Client: The target is ferrous iron transport protein A from Eubacteriales: MNELIRLCDLQINKTAVVAEFCAGKMTQRINDLGIVEGSEITPVFIAPFGDPVAYSVKHTLIALRRKDSRLILVRCEDDI

The starting antibody Fv, numbered sequentially along each chain, heavy (HC) and light (LC), is: VH: EVQLVESGGGLVQPGGSLRLSCAASGFTISNFYMHWVRQAPGKGLEWVASIHSGSGDISYADSVKGRFTISADTSKNTAYLQMNSLRAEDTAVYYCARGRDFTGPSEEDKKLYWGQGTLVTVSS VL: DIQMTQSPSSLSASVGDRVTITCRASQSIGDFLAWYQQKPGKAPKLLIYSASTLDSGVPSRFSGSRSGTDFTLTISSLQPEDFATYYCQQSYDTPYTFGQGTKVEIK

Consultant: All structures and binding outcomes here are computed predictions, not measurements.

Client: What happens to binding in the HC Asp57→Asn + LC Tyr92→Trp mutant? The aspartate forms salt bridges with target Arg65 and Lys67; the tyrosine hydrogen-bonds to target Asp9 and rests against Arg66.

Consultant: It likely goes down. No reliable pose emerges; losing either the charge or the hydroxyl could be responsible.

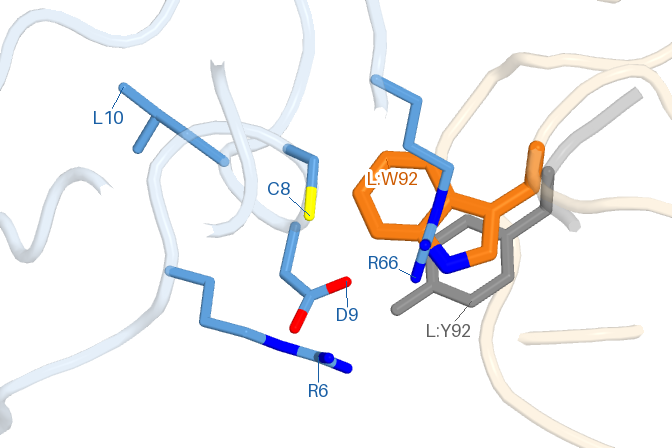
LC Tyr92→Trp overlaid on the earlier pose, with the old side chain gray, the new orange, and target residues, including Asp9 and Arg66, blue. Dashes in these pictures mark polar contacts in a single prediction; the discussion ignores those that don't recur across predictions.

Client: Say what HC Phe102→Arg + LC Ser91→Ala does to the interaction. The phenylalanine touches target Phe45 and Ala54, the serine target Phe49.

Consultant: It is predicted to loosen it. The pose is uncertain, but arginine may suit that nonpolar patch poorly.

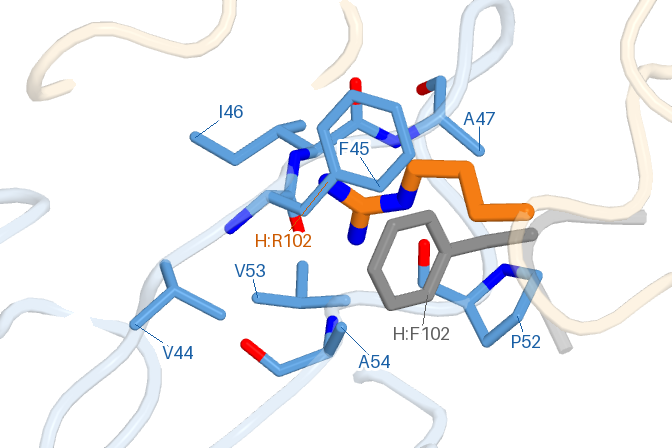
HC Phe102→Arg overlaid on the earlier pose, near target Phe45 and Ala54.

Client: At those same positions, report the expected outcome of HC Phe102→Tyr + LC Ser91→Gly.

Consultant: Likely comparable to the start, which remains the running best. The tyrosine keeps the ring's contacts and hydrogen-bonds to target Ile46's backbone, while the glycine bonds backbone to backbone with target Gly50. HC Asp57 loses its bridge to target Lys67, perhaps offsetting these gains.

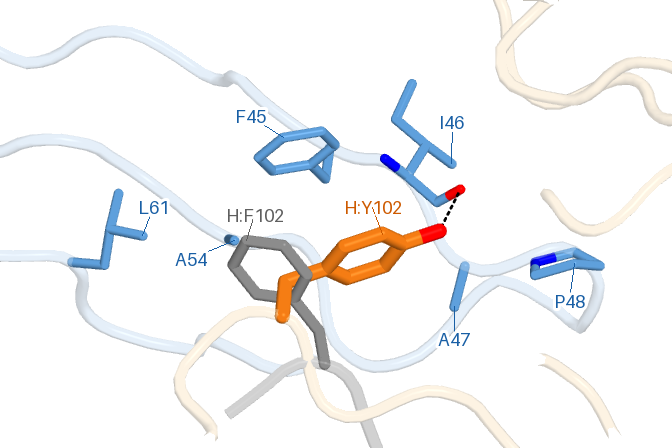
HC Phe102→Tyr near target Phe45, Ile46 and Ala54.

Client: Is HC Phe102→Lys + LC Tyr96→Gln likely to strengthen binding? The old rings lie against target Phe45 and graze target Phe49, respectively.

Consultant: No, it probably weakens it. There is no dependable pose, though a positive charge beside target Phe45 is again a suspect.

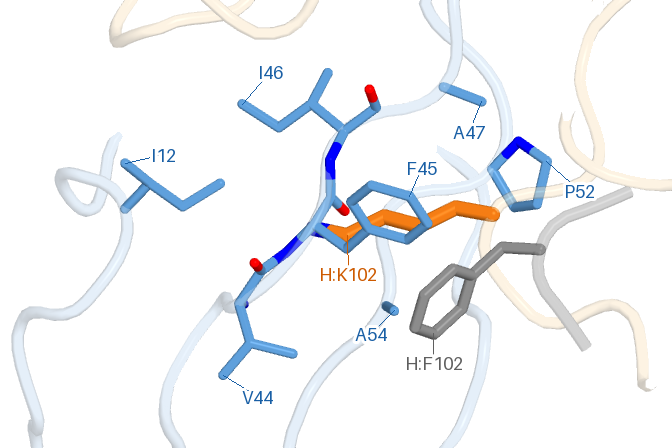
HC Phe102→Lys overlaid on the earlier pose, near target Phe45 and Ala54.

Client: What's the verdict on LC Tyr92→Glu, replacing the ring beside target Asp9 and Arg66?

Consultant: Unfavourable, with weaker predicted binding. The new contacts are unclear, but glutamate may repel target Asp9 where tyrosine offers a hydrogen bond.

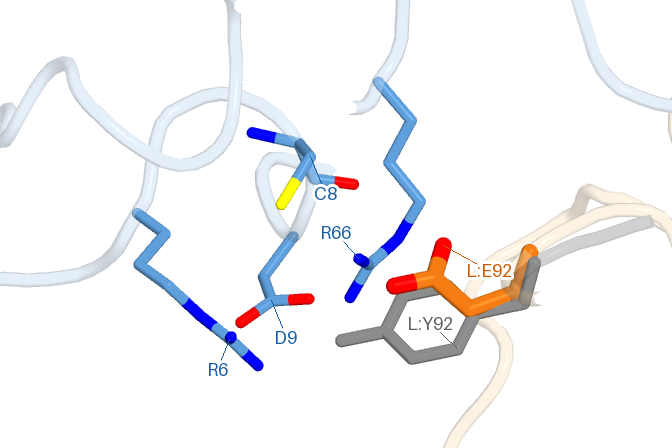
LC Tyr92→Glu overlaid on the earlier pose, near target Asp9 and Arg66.

Client: What happens to binding with HC Arg100→Ala? The arginine only brushes target Ala47, Pro48 and Pro52.

Consultant: It likely goes up, making this the running best. Alanine touches just as lightly, but HC Thr103 takes over target Ala54 from HC Phe102, and HC Leu112 reaches target Pro48. Removing a bulky, charged side chain may let the loop settle.

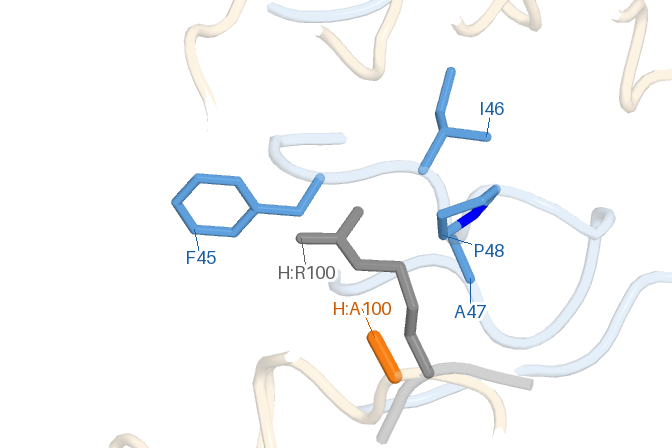
HC Arg100→Ala near target Ala47 and Pro48.

Client: Say what trimming that lightly touching alanine, HC Ala100→Gly, does to the interaction.

Consultant: It likely loosens it, so alanine stays. Glycine grazes only target Pro52, and HC Thr103 loses target Ala54, Leu61 and Ile62. The loop may become too flexible.

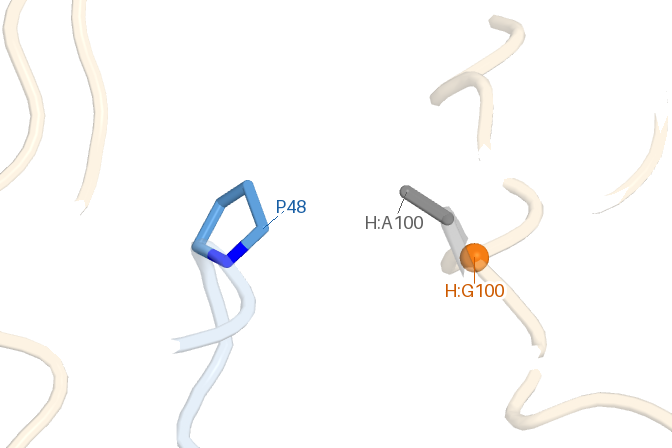
HC Ala100→Gly near target Pro48.

Client: Report the expected outcome of LC Gln89→Trp + LC Ser91→Tyr. Both old residues sit against target Phe49.

Consultant: Likely greatly impaired relative to the running best. No trustworthy pose results; two large rings plausibly crowd the pocket that receives target Phe49.

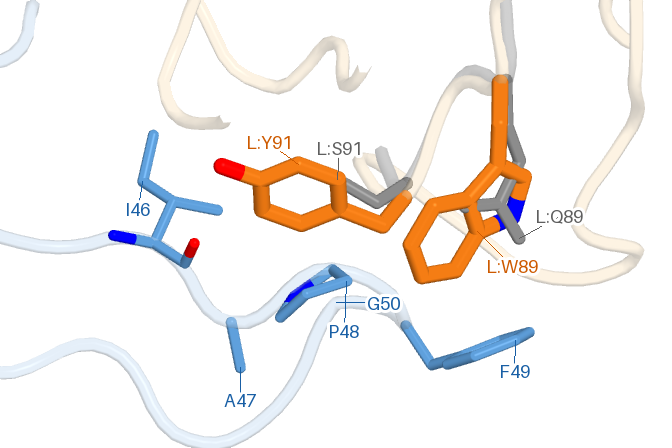
LC Gln89→Trp + LC Ser91→Tyr overlaid on the earlier pose, near target Phe49 and Gly50.

Client: Is HC Asp101→Ala likely to strengthen binding? The aspartate skims target Pro52 and Ala63.

Consultant: No, probably neutral, and it is not kept. Alanine makes no lasting contact. HC Lys110 gains target Phe45 while HC Thr103 loses packing, so the shifts may cancel.

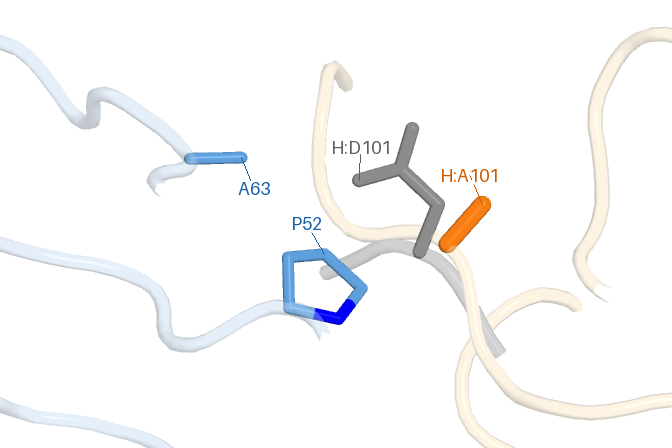
HC Asp101→Ala near target Pro52 and Ala63.

Client: What's the verdict on LC Phe32→Tyr + LC Tyr96→Glu? The former site contacts target Ile46 and Val53, the latter target Phe49.

Consultant: Favourable: predicted binding improves greatly, giving a new running best. LC Tyr32 keeps its packing, meets target Arg66 and hydrogen-bonds to target Cys8's backbone. LC Glu96 still touches target Phe49 and forms a salt bridge with Arg66. Adding polar bonds while retaining that packing probably helps, though neither mutation can be credited alone.

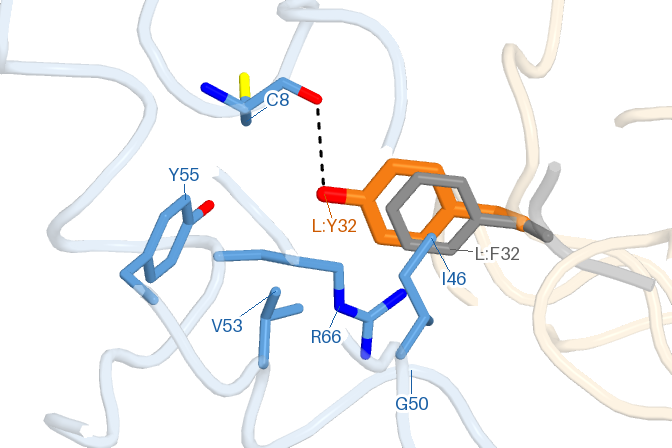
LC Phe32→Tyr near target Cys8, Ile46 and Arg66.

Client: Say what LC Tyr92→Thr does to the interaction. The tyrosine now hydrogen-bonds to target Arg6 and Asp9, and through its backbone to Arg66.

Consultant: It is expected to loosen it. Only the backbone bond survives, suggesting threonine is too short to reach the other partners.

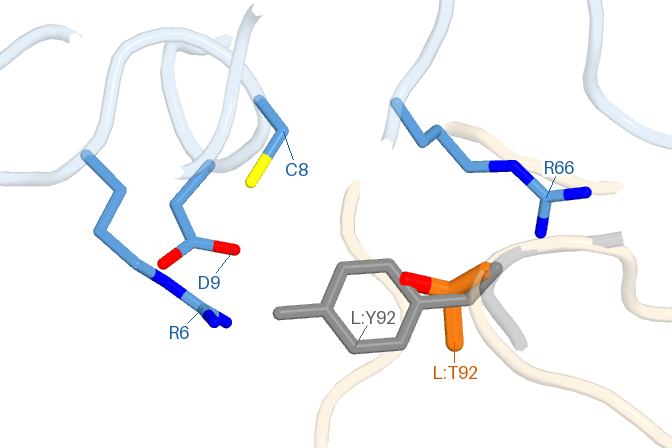
LC Tyr92→Thr near target Arg6, Asp9 and Arg66.

Client: Report the expected outcome of HC Tyr33→Asp. The ring leans on target Asp51 and Pro52.

Consultant: Likely improved, and it becomes the running best. Aspartate forms a salt bridge with target Arg65, while HC His52 and HC Ser55 engage target Arg65 and Lys67, respectively. Matching this basic patch apparently outweighs losing LC Glu96's bridge to target Arg66.

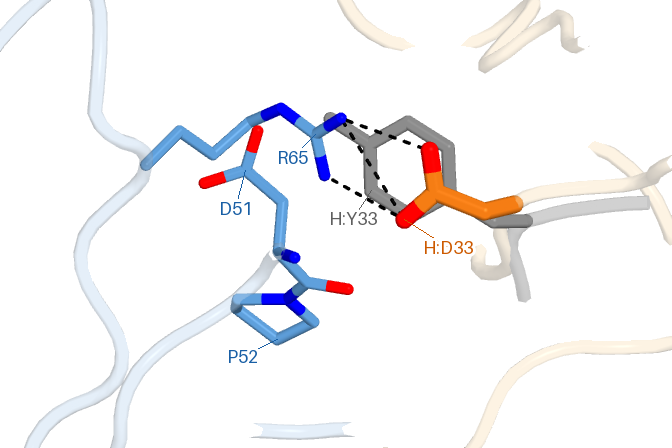
HC Tyr33→Asp near target Asp51, Pro52 and Arg65.

Client: Is HC His35→Tyr + LC Glu96→Phe likely to strengthen binding? Both old residues flank target Phe49.

Consultant: No, it probably weakens it. The tyrosine maintains contact, but the new phenylalanine hardly reaches target Phe49. Hydrogen bonds to target Arg6, Gly50 and Lys67 disappear, perhaps because the added bulk shifts the fit.

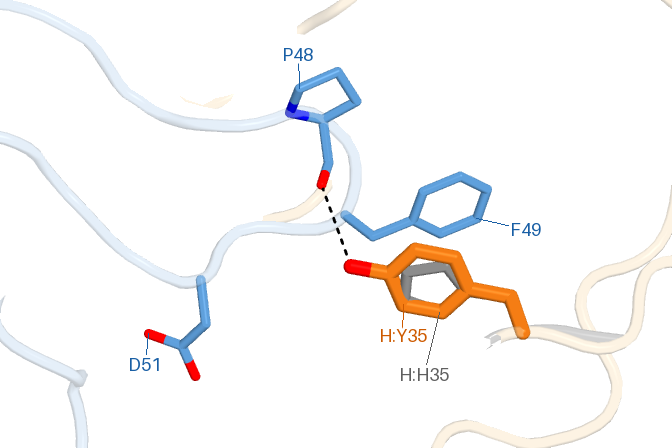
HC His35→Tyr near target Phe49.

Client: What's the verdict on LC Asp31→Ser? The aspartate touches target Ile12 and hydrogen-bonds to its backbone.

Consultant: Neutral. Predicted binding is about unchanged, so aspartate stays. Serine keeps the contact without the bond, suggesting that bond contributes little.

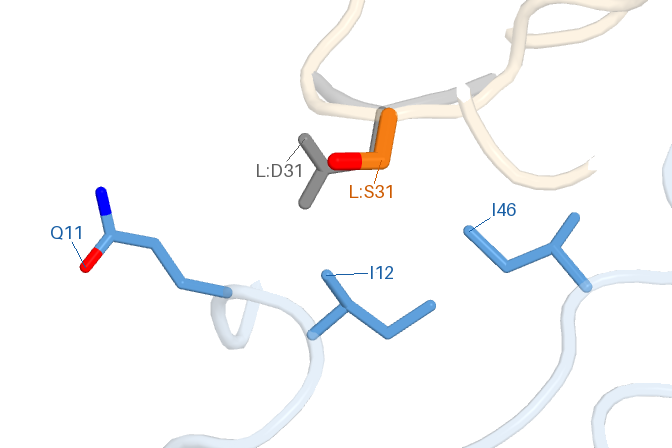
LC Asp31→Ser near target Gln11 and Ile12.

Client: What happens to binding with HC His52→Tyr + LC Glu96→Tyr? The histidine contacts target Arg65, the glutamate target Phe49.

Consultant: It likely stays put, and neither is kept. HC Tyr52 still meets target Arg65, and LC Tyr96 hydrogen-bonds to target Arg66. This hints that LC position 96 need not be acidic.

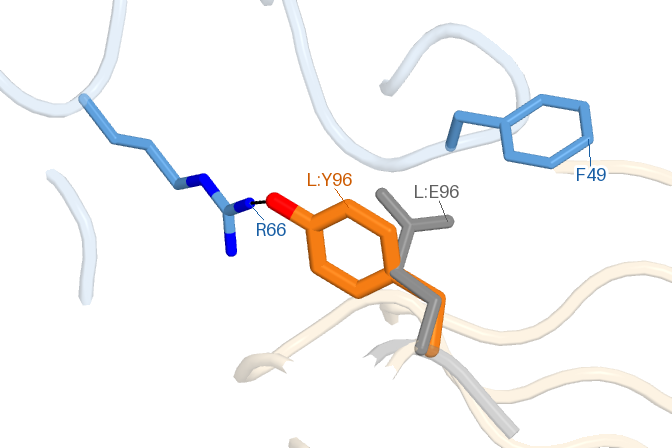
LC Glu96→Tyr near target Phe49 and Arg66.

Client: Say what HC Phe102→Met + LC Gln89→Glu does to the interaction. The ring now covers target Phe45, Ala47 and Pro48; the glutamine adjoins target Phe49.

Consultant: Nothing notable is predicted; the interaction holds and the running best stands. Methionine retains target Phe45, and glutamate target Phe49. Preserving nonpolar character at one site and size at the other may suffice.

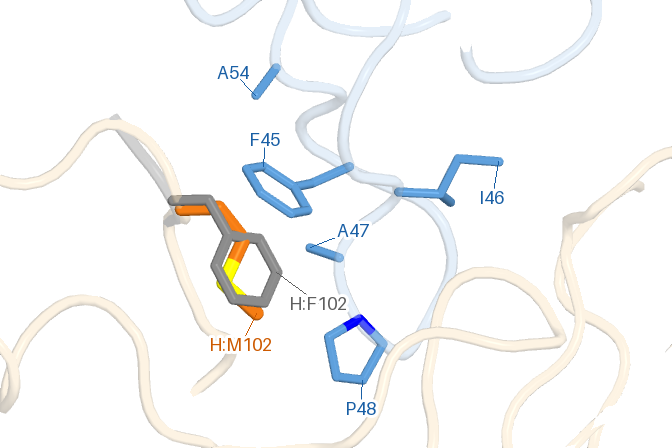
HC Phe102→Met near target Phe45, Ala47 and Pro48.

Client: Which design is best overall?

Consultant: HC Tyr33→Asp + HC Arg100→Ala + LC Phe32→Tyr + LC Tyr96→Glu, predicted to bind far better than the start: VH: EVQLVESGGGLVQPGGSLRLSCAASGFTISNFDMHWVRQAPGKGLEWVASIHSGSGDISYADSVKGRFTISADTSKNTAYLQMNSLRAEDTAVYYCARGADFTGPSEEDKKLYWGQGTLVTVSS VL: DIQMTQSPSSLSASVGDRVTITCRASQSIGDYLAWYQQKPGKAPKLLIYSASTLDSGVPSRFSGSRSGTDFTLTISSLQPEDFATYYCQQSYDTPETFGQGTKVEIK

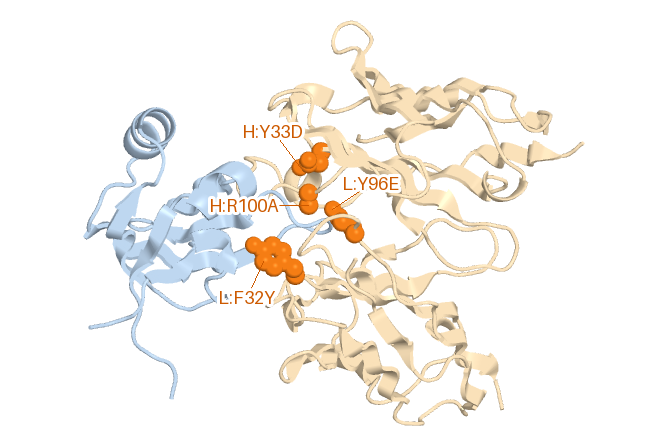
The final complex, with the target pale blue, the binder pale orange and the changed side chains as orange spheres.

Client: What does this target want from a binder?

Consultant: The predictions favour a pocket for target Phe49, lined by HC His35, Val37, Trp47 and Leu112 and LC Gln89, Ser91 and Glu96. Nearby, they favour a largely nonpolar side chain at HC 102 against target Phe45, and alanine at HC 100, which seems to help HC Thr103 pack.

Around that core, they favour acidic HC Asp33 and Asp57 facing the target's Arg65 and Lys67 patch, and tyrosines at LC 32 and 92, the first reaching target Cys8's backbone and the second target Arg6 and Asp9.

They argue against glycine or arginine at HC 100, and glutamate or threonine at LC 92. Positive charge at HC 102 and extra bulk at LC 89 and 91 or HC 35 also look unfavourable, although that evidence comes only from paired mutations.